Side-chain substitutions in a minibinder against flavodoxin

The binding site on this Desulfovibrionaceae flavodoxin poses a problem of mixed chemistry. Polar, glycine-rich loops lie beside exposed aromatic rings, with both acidic and basic side chains nearby, so a binder must cover nonpolar surface while satisfying the polar groups it buries.

Target sequence: MLILYFSHSGNTRKVAERIHSRVDGDIIELKTVTPYPRDYDTVVDQAQREQNSNARPQVATEISNLDAYRTVFIGFPNWWSGMPMPFFTLLEKYDLGDKTVVPFCTHGGGRFGHSLRDLKSLCPHARILEGFEVSGSRASRAQNDMDVWLRKLGLLAG

Starting binder, 66 residues: MNPFEALAEEFGIPDPRELFREIRKAVFFDPANDGEGERKLERVARRFGMDSVLEVKAAVEPEARR

The two are predicted to dock like this:
Amino acid sequence: MLILYFSHSGNTRKVAERIHSRVDGDIIELKTVTPYPRDYDTVVDQAQREQNSNARPQVATEISNLDAYRTVFIGFPNWWSGMPMPFFTLLEKYDLGDKTVVPFCTHGGGRFGHSLRDLKSLCPHARILEGFEVSGSRASRAQNDMDVWLRKLGLLAG
Amino acid sequence: MNPFEALAEEFGIPDPRELFREIRKAVFFDPANDGEGERKLERVARRFGMDSVLEVKAAVEPEARR
Repeated sequence: MLILYFSHSGNTRKVAERIHSRVDGDIIELKTVTPYPRDYDTVVDQAQREQNSNARPQVATEISNLDAYRTVFIGFPNWWSGMPMPFFTLLEKYDLGDKTVVPFCTHGGGRFGHSLRDLKSLCPHARILEGFEVSGSRASRAQNDMDVWLRKLGLLAG
Repeated sequence: MNPFEALAEEFGIPDPRELFREIRKAVFFDPANDGEGERKLERVARRFGMDSVLEVKAAVEPEARR
């Protein structure tokens, strides 16, 4: 399995790392060529502009052996009801085909927003499973709910 | 007091347009650290018997357009 995620504030990274500790597979962080600013309000504004202009920020991350994975976790923060635009860049470059896709998201209260619709459009032949969403402020306390979710999907060993 | 007025008090923002901008940010953007905006929305949700922060945002949206 592959765990592929983007994180700016660290909330999504915490969830991704916990999933990685509970499943067998590799973990890859999506990195942009130009890093997002550290300032929160600056990123909020930049993310909105990118979404409104349908931008494709350049991605530095390379996935050299995507065909080796049958199941791919896709993790992201909710940015204005959607995935951060770098995920559009990545998923337009790397065709997931008919792989199993397992989404997860951290958010402020908007859960997945429209991100699952966008993911389905980017990966039209993928088998998208039930996703996991958690408030970013509660990400460090989500272990039990995450284990229930992974067990329900048959991905948790023990 | 209505949910919009309660949120103005919680955020300390009396201007309707500025308040709604902060509410949208708190709902539609993953928080940086402690989720302060989210907690303010949750307190108002509990006060007015609403099930989620999305319901609070929906309840105040007409006021923000005025």

All structures and effects on binding described here are computed, and none is measured. Each candidate carries substitutions in the binder and is compared with the baseline, the best design up to that point.

(1) The first candidate combines Phe28Gln and Ser52Asn. Phe28, in binder helix 2, packs against the target's Trp80 and shares a backbone hydrogen bond with it, while the loop residue Ser52 has no stable contact. The pair is predicted to diminish binding and is discarded. No reliable pose emerges, so a loss of aromatic packing is only a possible cause.

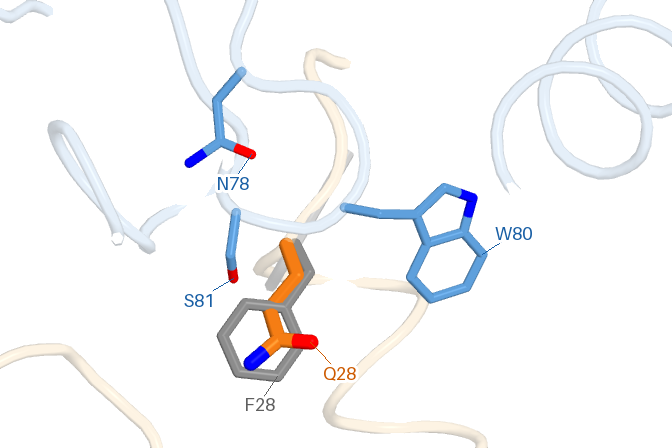
Phe28Gln near target Asn78, Trp80 and Ser81, with the old side chain in gray, the new one in orange and target residues in blue. Throughout, dashed lines are the polar contacts of just the one model drawn; the discussion ignores those that don't recur across predictions.

(2) Phe28Gln is next made alone, again replacing the ring that lies against target Trp80. The predicted effect is negative, and the baseline stands. The pose is once more uncertain, and this substitution evidently suffices to set back the starting design.

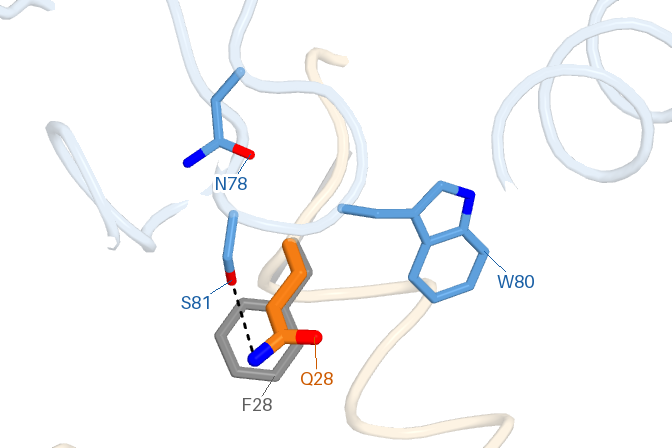
Phe28Gln with target Asn78, Trp80 and Ser81.

(3) Phe28Gln, at the contact with target Trp80, is now paired with Pro14Asp, at a loop position with no stable target contact. This candidate is predicted to boost binding greatly and becomes the baseline. Gln28 retains the packing and backbone bond with Trp80 and adds backbone and side-chain hydrogen bonds to target Ser81, although binder Arg24 loses its packing on Trp80. The contrast with candidate 2 shows that Pro14Asp matters when Gln28 is present. Since Asp14 makes no stable contact, its influence may be indirect, perhaps through the binder's conformation.

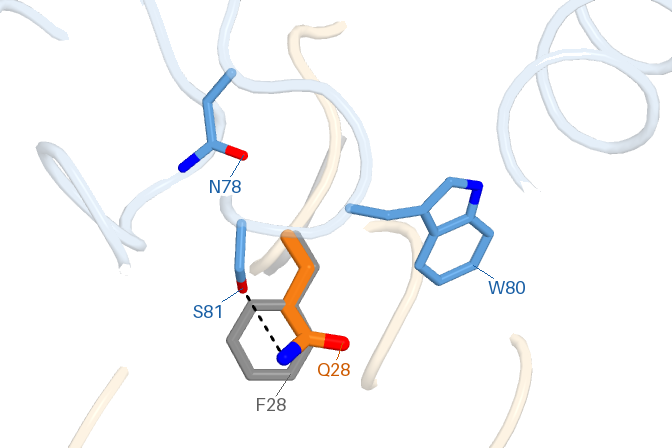
Phe28Gln beside target residues Asn78, Trp80 and Ser81.

(4) Phe29His and Asp30Ile alter the loop after helix 2. Phe29 packs among the target's Tyr40, Val43, Val44, Ala47, Trp79 and Trp80. Asp30 hydrogen-bonds to target Ser9, Asn11, Thr106 and the His107 backbone, and its own backbone bonds to Tyr40 and Asn78. The combination is predicted to be strongly deleterious and is dropped. The binder cannot be placed reliably. A more polar ring in a nonpolar pocket and a hydrocarbon among polar groups are both plausible causes.

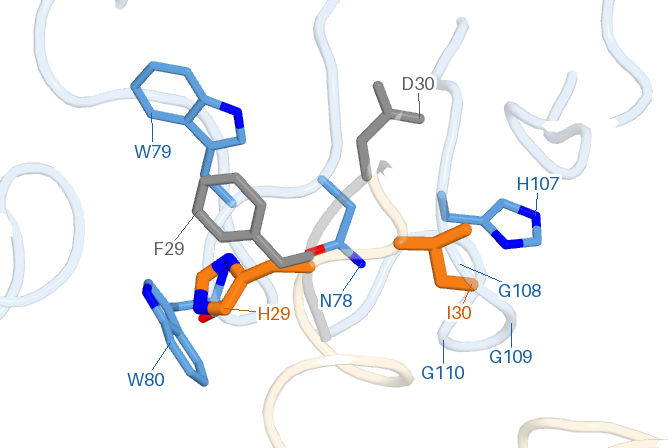
Asp30Ile and Phe29His, superimposed on the baseline pose, near target Asn78, Trp79, Trp80 and His107 to Gly110.

(5) Lys25Ile replaces a helix 2 residue that forms a salt bridge with target Asp41 and packs against Val44. It is expected to reduce affinity sharply and is not retained. Ile25 still meets Val44 and also reaches Trp80, but the salt bridge is gone. Added nonpolar contact apparently cannot replace lysine's charge pairing here.

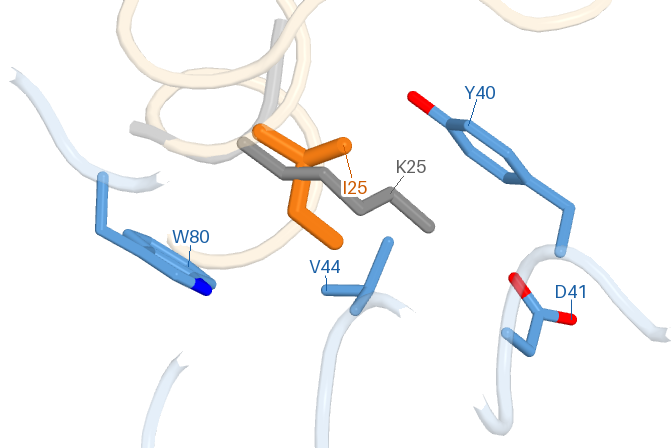
Lys25Ile with target Tyr40, Asp41, Val44 and Trp80.

(6) Glu38Gln neutralizes a helix 3 residue that packs on target Gly108, hydrogen-bonds to Ser135 and forms a salt bridge with Arg138. The predicted effect is strongly negative, so Glu38 stays. Gln38 preserves the Gly108 and Ser135 contacts but not the salt bridge. Binder Glu42 also loses its bridge to Arg138, and binder Leu54 its packing on target Gly110. Because glutamine nearly matches glutamate in shape, charge is the likely difference.

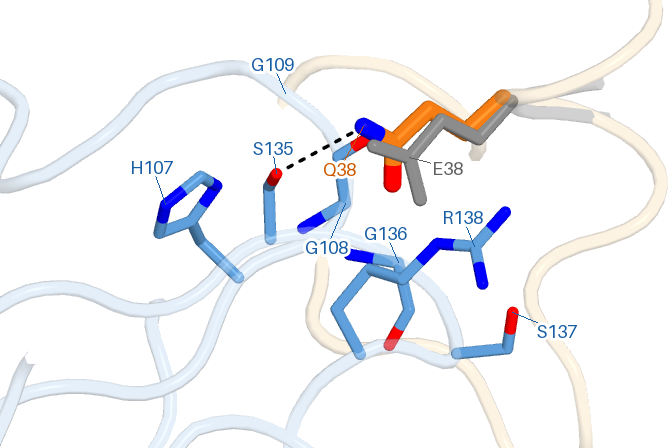
Glu38Gln with target His107 to Gly109 and Ser135 to Arg138.

(7) Phe29Leu is combined with Pro31Lys. Phe29 occupies the pocket lined by target Tyr40, Trp79 and Trp80, while Pro31 packs on target Gly136 and makes a backbone hydrogen bond to Asn11. Together they are predicted to diminish binding severely and are rejected. No dependable pose results. Leucine may underfill the pocket, or losing proline may loosen the loop, and this candidate cannot distinguish the two.

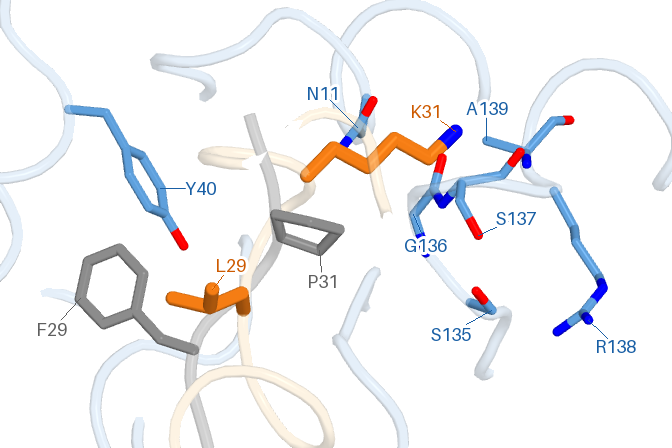
Phe29Leu and Pro31Lys, overlaid on the baseline pose, near target Asn11, Tyr40 and Ser135 to Ala139.

(8) Asp30Ile and Glu38Gln replace the carboxylate bonded to target Ser9, Asn11 and Thr106 and the one paired with target Arg138. This candidate is expected to reduce affinity substantially, leaving the baseline unchanged. Its placement on the target is unresolved. Glu38Gln is already costly alone, so the share due to Asp30Ile is unknown, although isoleucine cannot supply aspartate's side-chain hydrogen bonds.

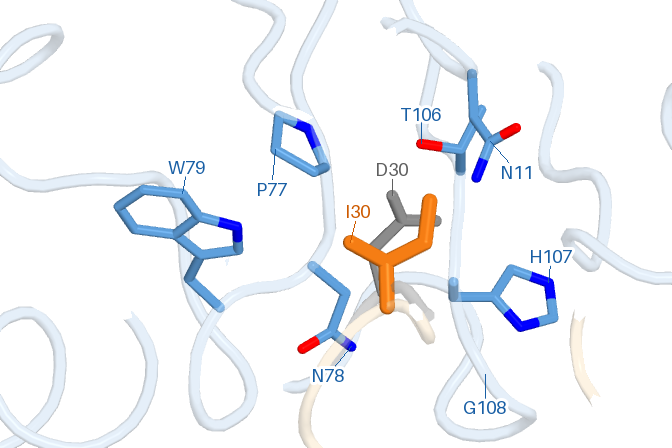
Asp30Ile with target Asn11, Pro77 to Trp79 and Thr106 to Gly108.

(9) Phe29Tyr adds a hydroxyl to the ring that sits among target Tyr40, Val43, Val44, Ala47, Trp79 and Trp80. It is predicted to be deleterious and is not carried forward. Tyr29 keeps most of this packing and gains a hydrogen bond to Trp79, but loses contact with Val43. The new bond probably does not repay the cost of fitting a polar group into a largely nonpolar pocket.

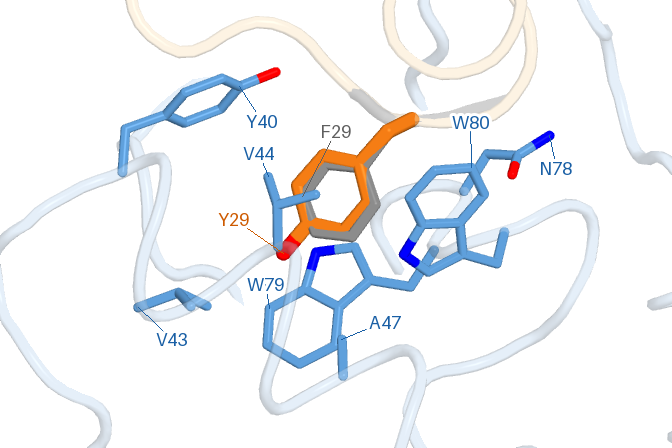
Phe29Tyr among target Tyr40, Val43, Val44, Ala47 and Asn78 to Trp80.

(10) Val27Ala accompanies Phe29Thr. Val27, in helix 2, shares a backbone hydrogen bond with target Gly110, and Phe29 fills the aromatic pocket. The predicted effect is large and negative, and neither substitution is kept. No well-defined complex is obtained. Threonine would probably leave much of the pocket empty, though the smaller side chain at position 27 may also contribute.

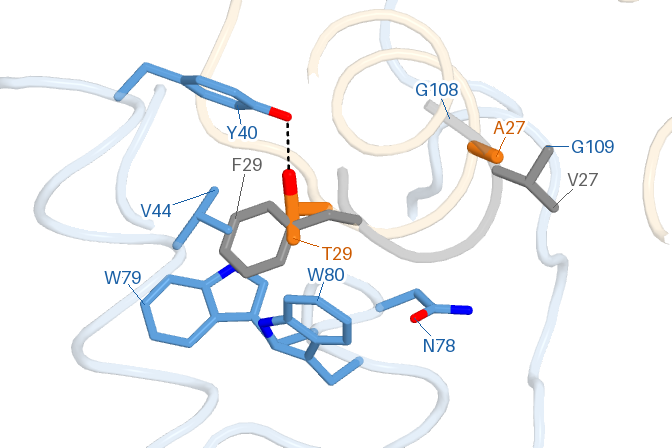
Phe29Thr and Val27Ala near target Tyr40, Val44, Asn78 to Trp80, Gly108 and Gly109.

(11) Ala26Leu enlarges a helix 2 residue that only grazes target Gly108. It is predicted to diminish binding greatly, and alanine is retained. Leu26 also makes little contact, but the interface changes elsewhere. Binder Pro31 gains packing on Gly108, binder Glu38 loses both Gly108 and its salt bridge with target Arg138, and binder Leu54 leaves target Gly110. The added bulk may shift how the binder's helices sit against the glycine-rich loop.

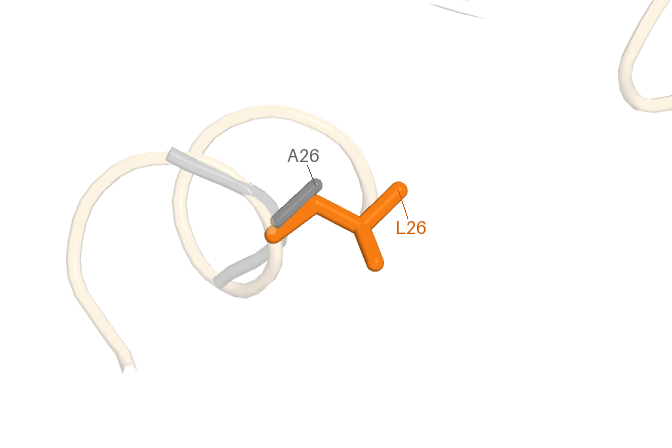
Ala26Leu, with no target residue close enough to be drawn.

(12) Val27Phe and Glu38Ala alter the residue whose backbone bonds to target Gly110 and the one that engages target Gly108, Ser135 and Arg138. The pair is predicted to be highly deleterious and is set aside. It yields no trustworthy pose. Losing the charge at position 38 is a likely factor, as in candidate 6, while any crowding by Phe27 cannot be judged separately.

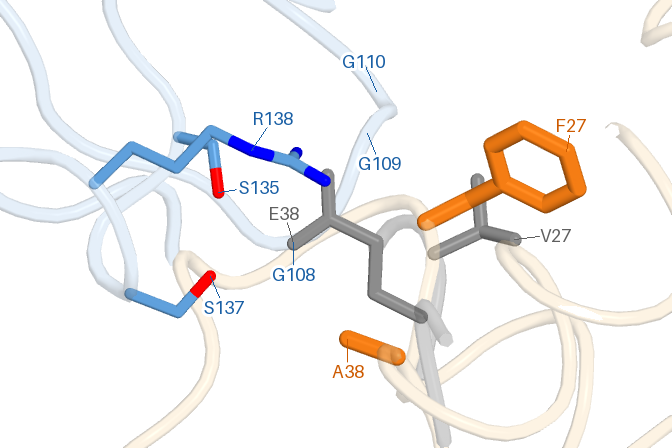
Glu38Ala and Val27Phe, superimposed on the baseline pose, near target Gly108 to Gly110, Ser135, Ser137 and Arg138.

(13) Arg21Tyr is made with Asp51Arg. Arg21, in helix 2, forms a salt bridge with target Asp45, and the loop residue Asp51 has no stable contact. This candidate is expected to enhance affinity, and both substitutions enter the baseline. Tyr21 gives up the salt bridge and packs against target Trp80, Arg51 makes no stable contact, and binder Asp30 gains packing on target His107. Aromatic contact with Trp80 is a plausible benefit, but neither substitution is tested alone.

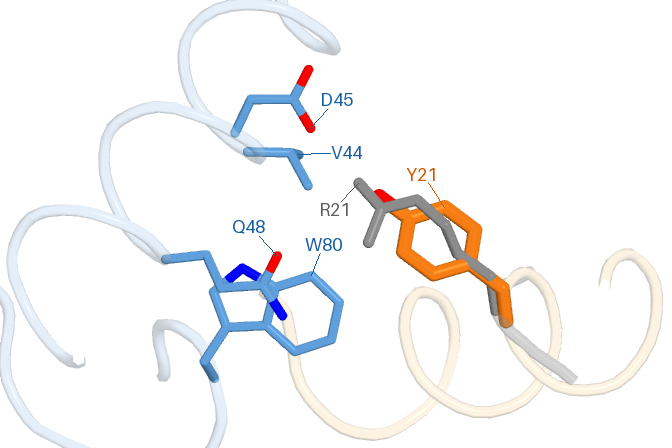
Arg21Tyr with target Val44, Asp45, Gln48 and Trp80.

(14) Ser52Asn is made alone, at a loop position without a stable target contact. It is predicted to be neutral, and the baseline keeps serine. Asn52 merely brushes target Arg111, and binder Lys25 gains packing on target Trp80. An exchange of small polar residues at the rim of the interface probably has little to act on.

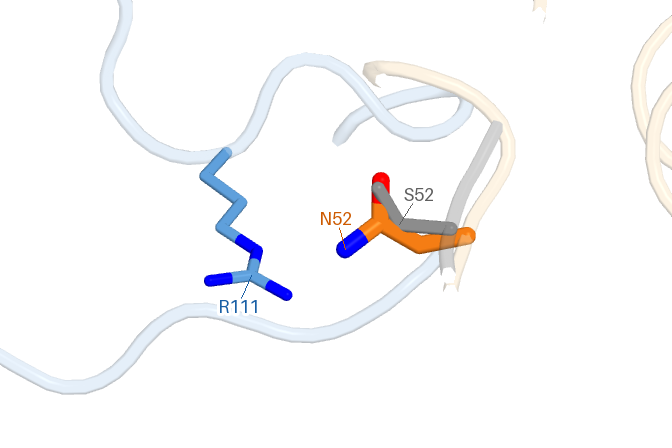
Ser52Asn with target Arg111.

(15) Asp34Met is paired with Glu38Gln. The loop residue Asp34 lightly touches target Ser137, while Glu38 now packs on target Gly108, hydrogen-bonds to Ser135 and Ser137, and pairs with Arg138. The combination is expected to reduce affinity greatly and is discarded. Met34 remains marginal. Gln38 keeps the packing and both serine bonds and adds a bond to the Gly108 backbone, but lacks the salt bridge. This again suggests that hydrogen bonds do not replace the charge, although Asp34Met may share the cost.

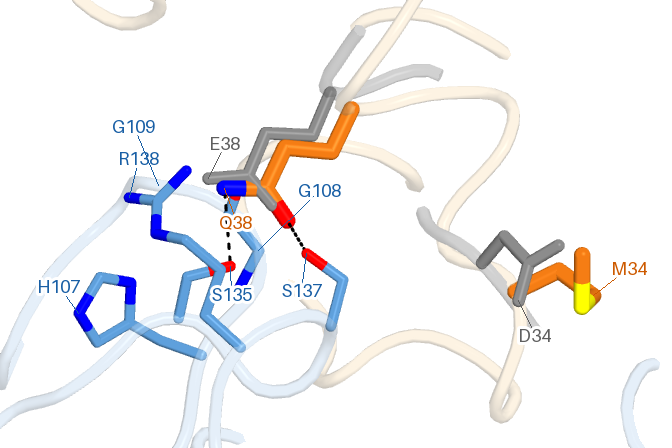
Glu38Gln and Asp34Met near target His107 to Gly109, Ser135, Ser137 and Arg138.

(16) Phe20Trp enlarges an aromatic residue in helix 2 that has no stable target contact. It is predicted to be beneficial and is adopted. Trp20 makes no stable contact either, so the interface does not explain the gain. Better packing within the binder is one possibility.

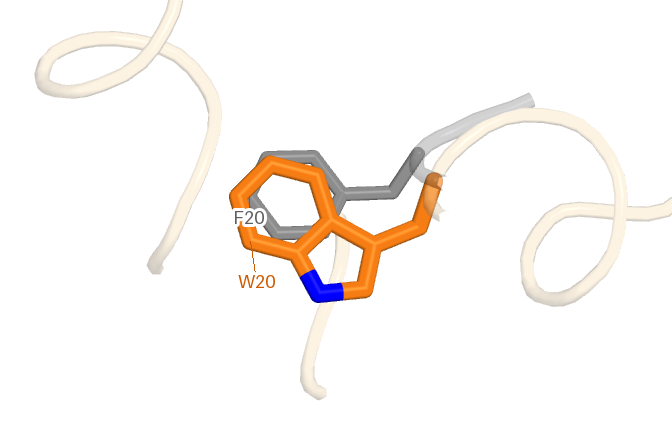
Phe20Trp, with no target residue near enough to be shown.

The best design overall is candidate 16, which carries Pro14Asp, Phe20Trp, Arg21Tyr, Phe28Gln and Asp51Arg. It is predicted to bind far better than the starting design, and its interface is modelled with confidence.

Final sequence: MNPFEALAEEFGIDDPRELWYEIRKAVQFDPANDGEGERKLERVARRFGMRSVLEVKAAVEPEARR

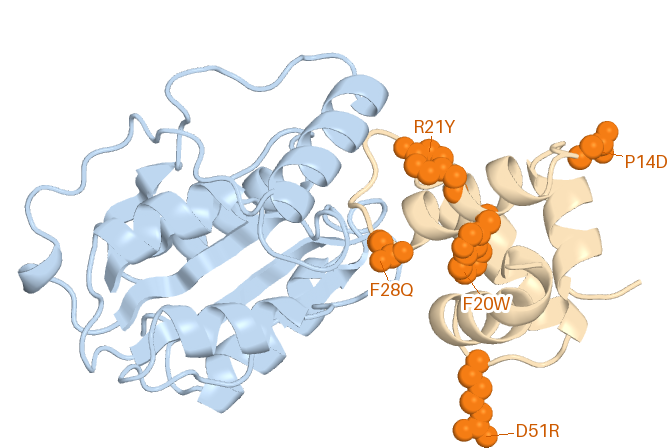
The final complex, with the target in pale blue, the binder in pale orange and side chains that differ from the start as orange spheres.

For this target, the predictions favor a binder that reaches both the aromatic pocket and the adjoining polar loops through positions 29 and 30. Phenylalanine is preferred at 29, among target Tyr40, Val43, Val44, Trp79 and Trp80, where even tyrosine is predicted to diminish binding. Aspartate at 30 suits target Ser9, Asn11 and Thr106, although it is never replaced alone. Binder Val27 and Pro31 add flanking backbone hydrogen bonds.

The predictions also favor lysine at 25 opposite target Asp41, and glutamate at 38 opposite target Arg138, which binder Glu42 engages too. Around target Trp80, the best design uses Tyr21, which in the final model also hydrogen-bonds to target Asp45, and Gln28, which bonds to target Ser81. Gln28 is favored only in the company of Asp14, and the gain from Trp20 likewise suggests that residues outside the interface matter. The changes to avoid, on these predictions, are removing the charge at 25 or 38, putting a smaller or more polar side chain at 29, and adding bulk at 26.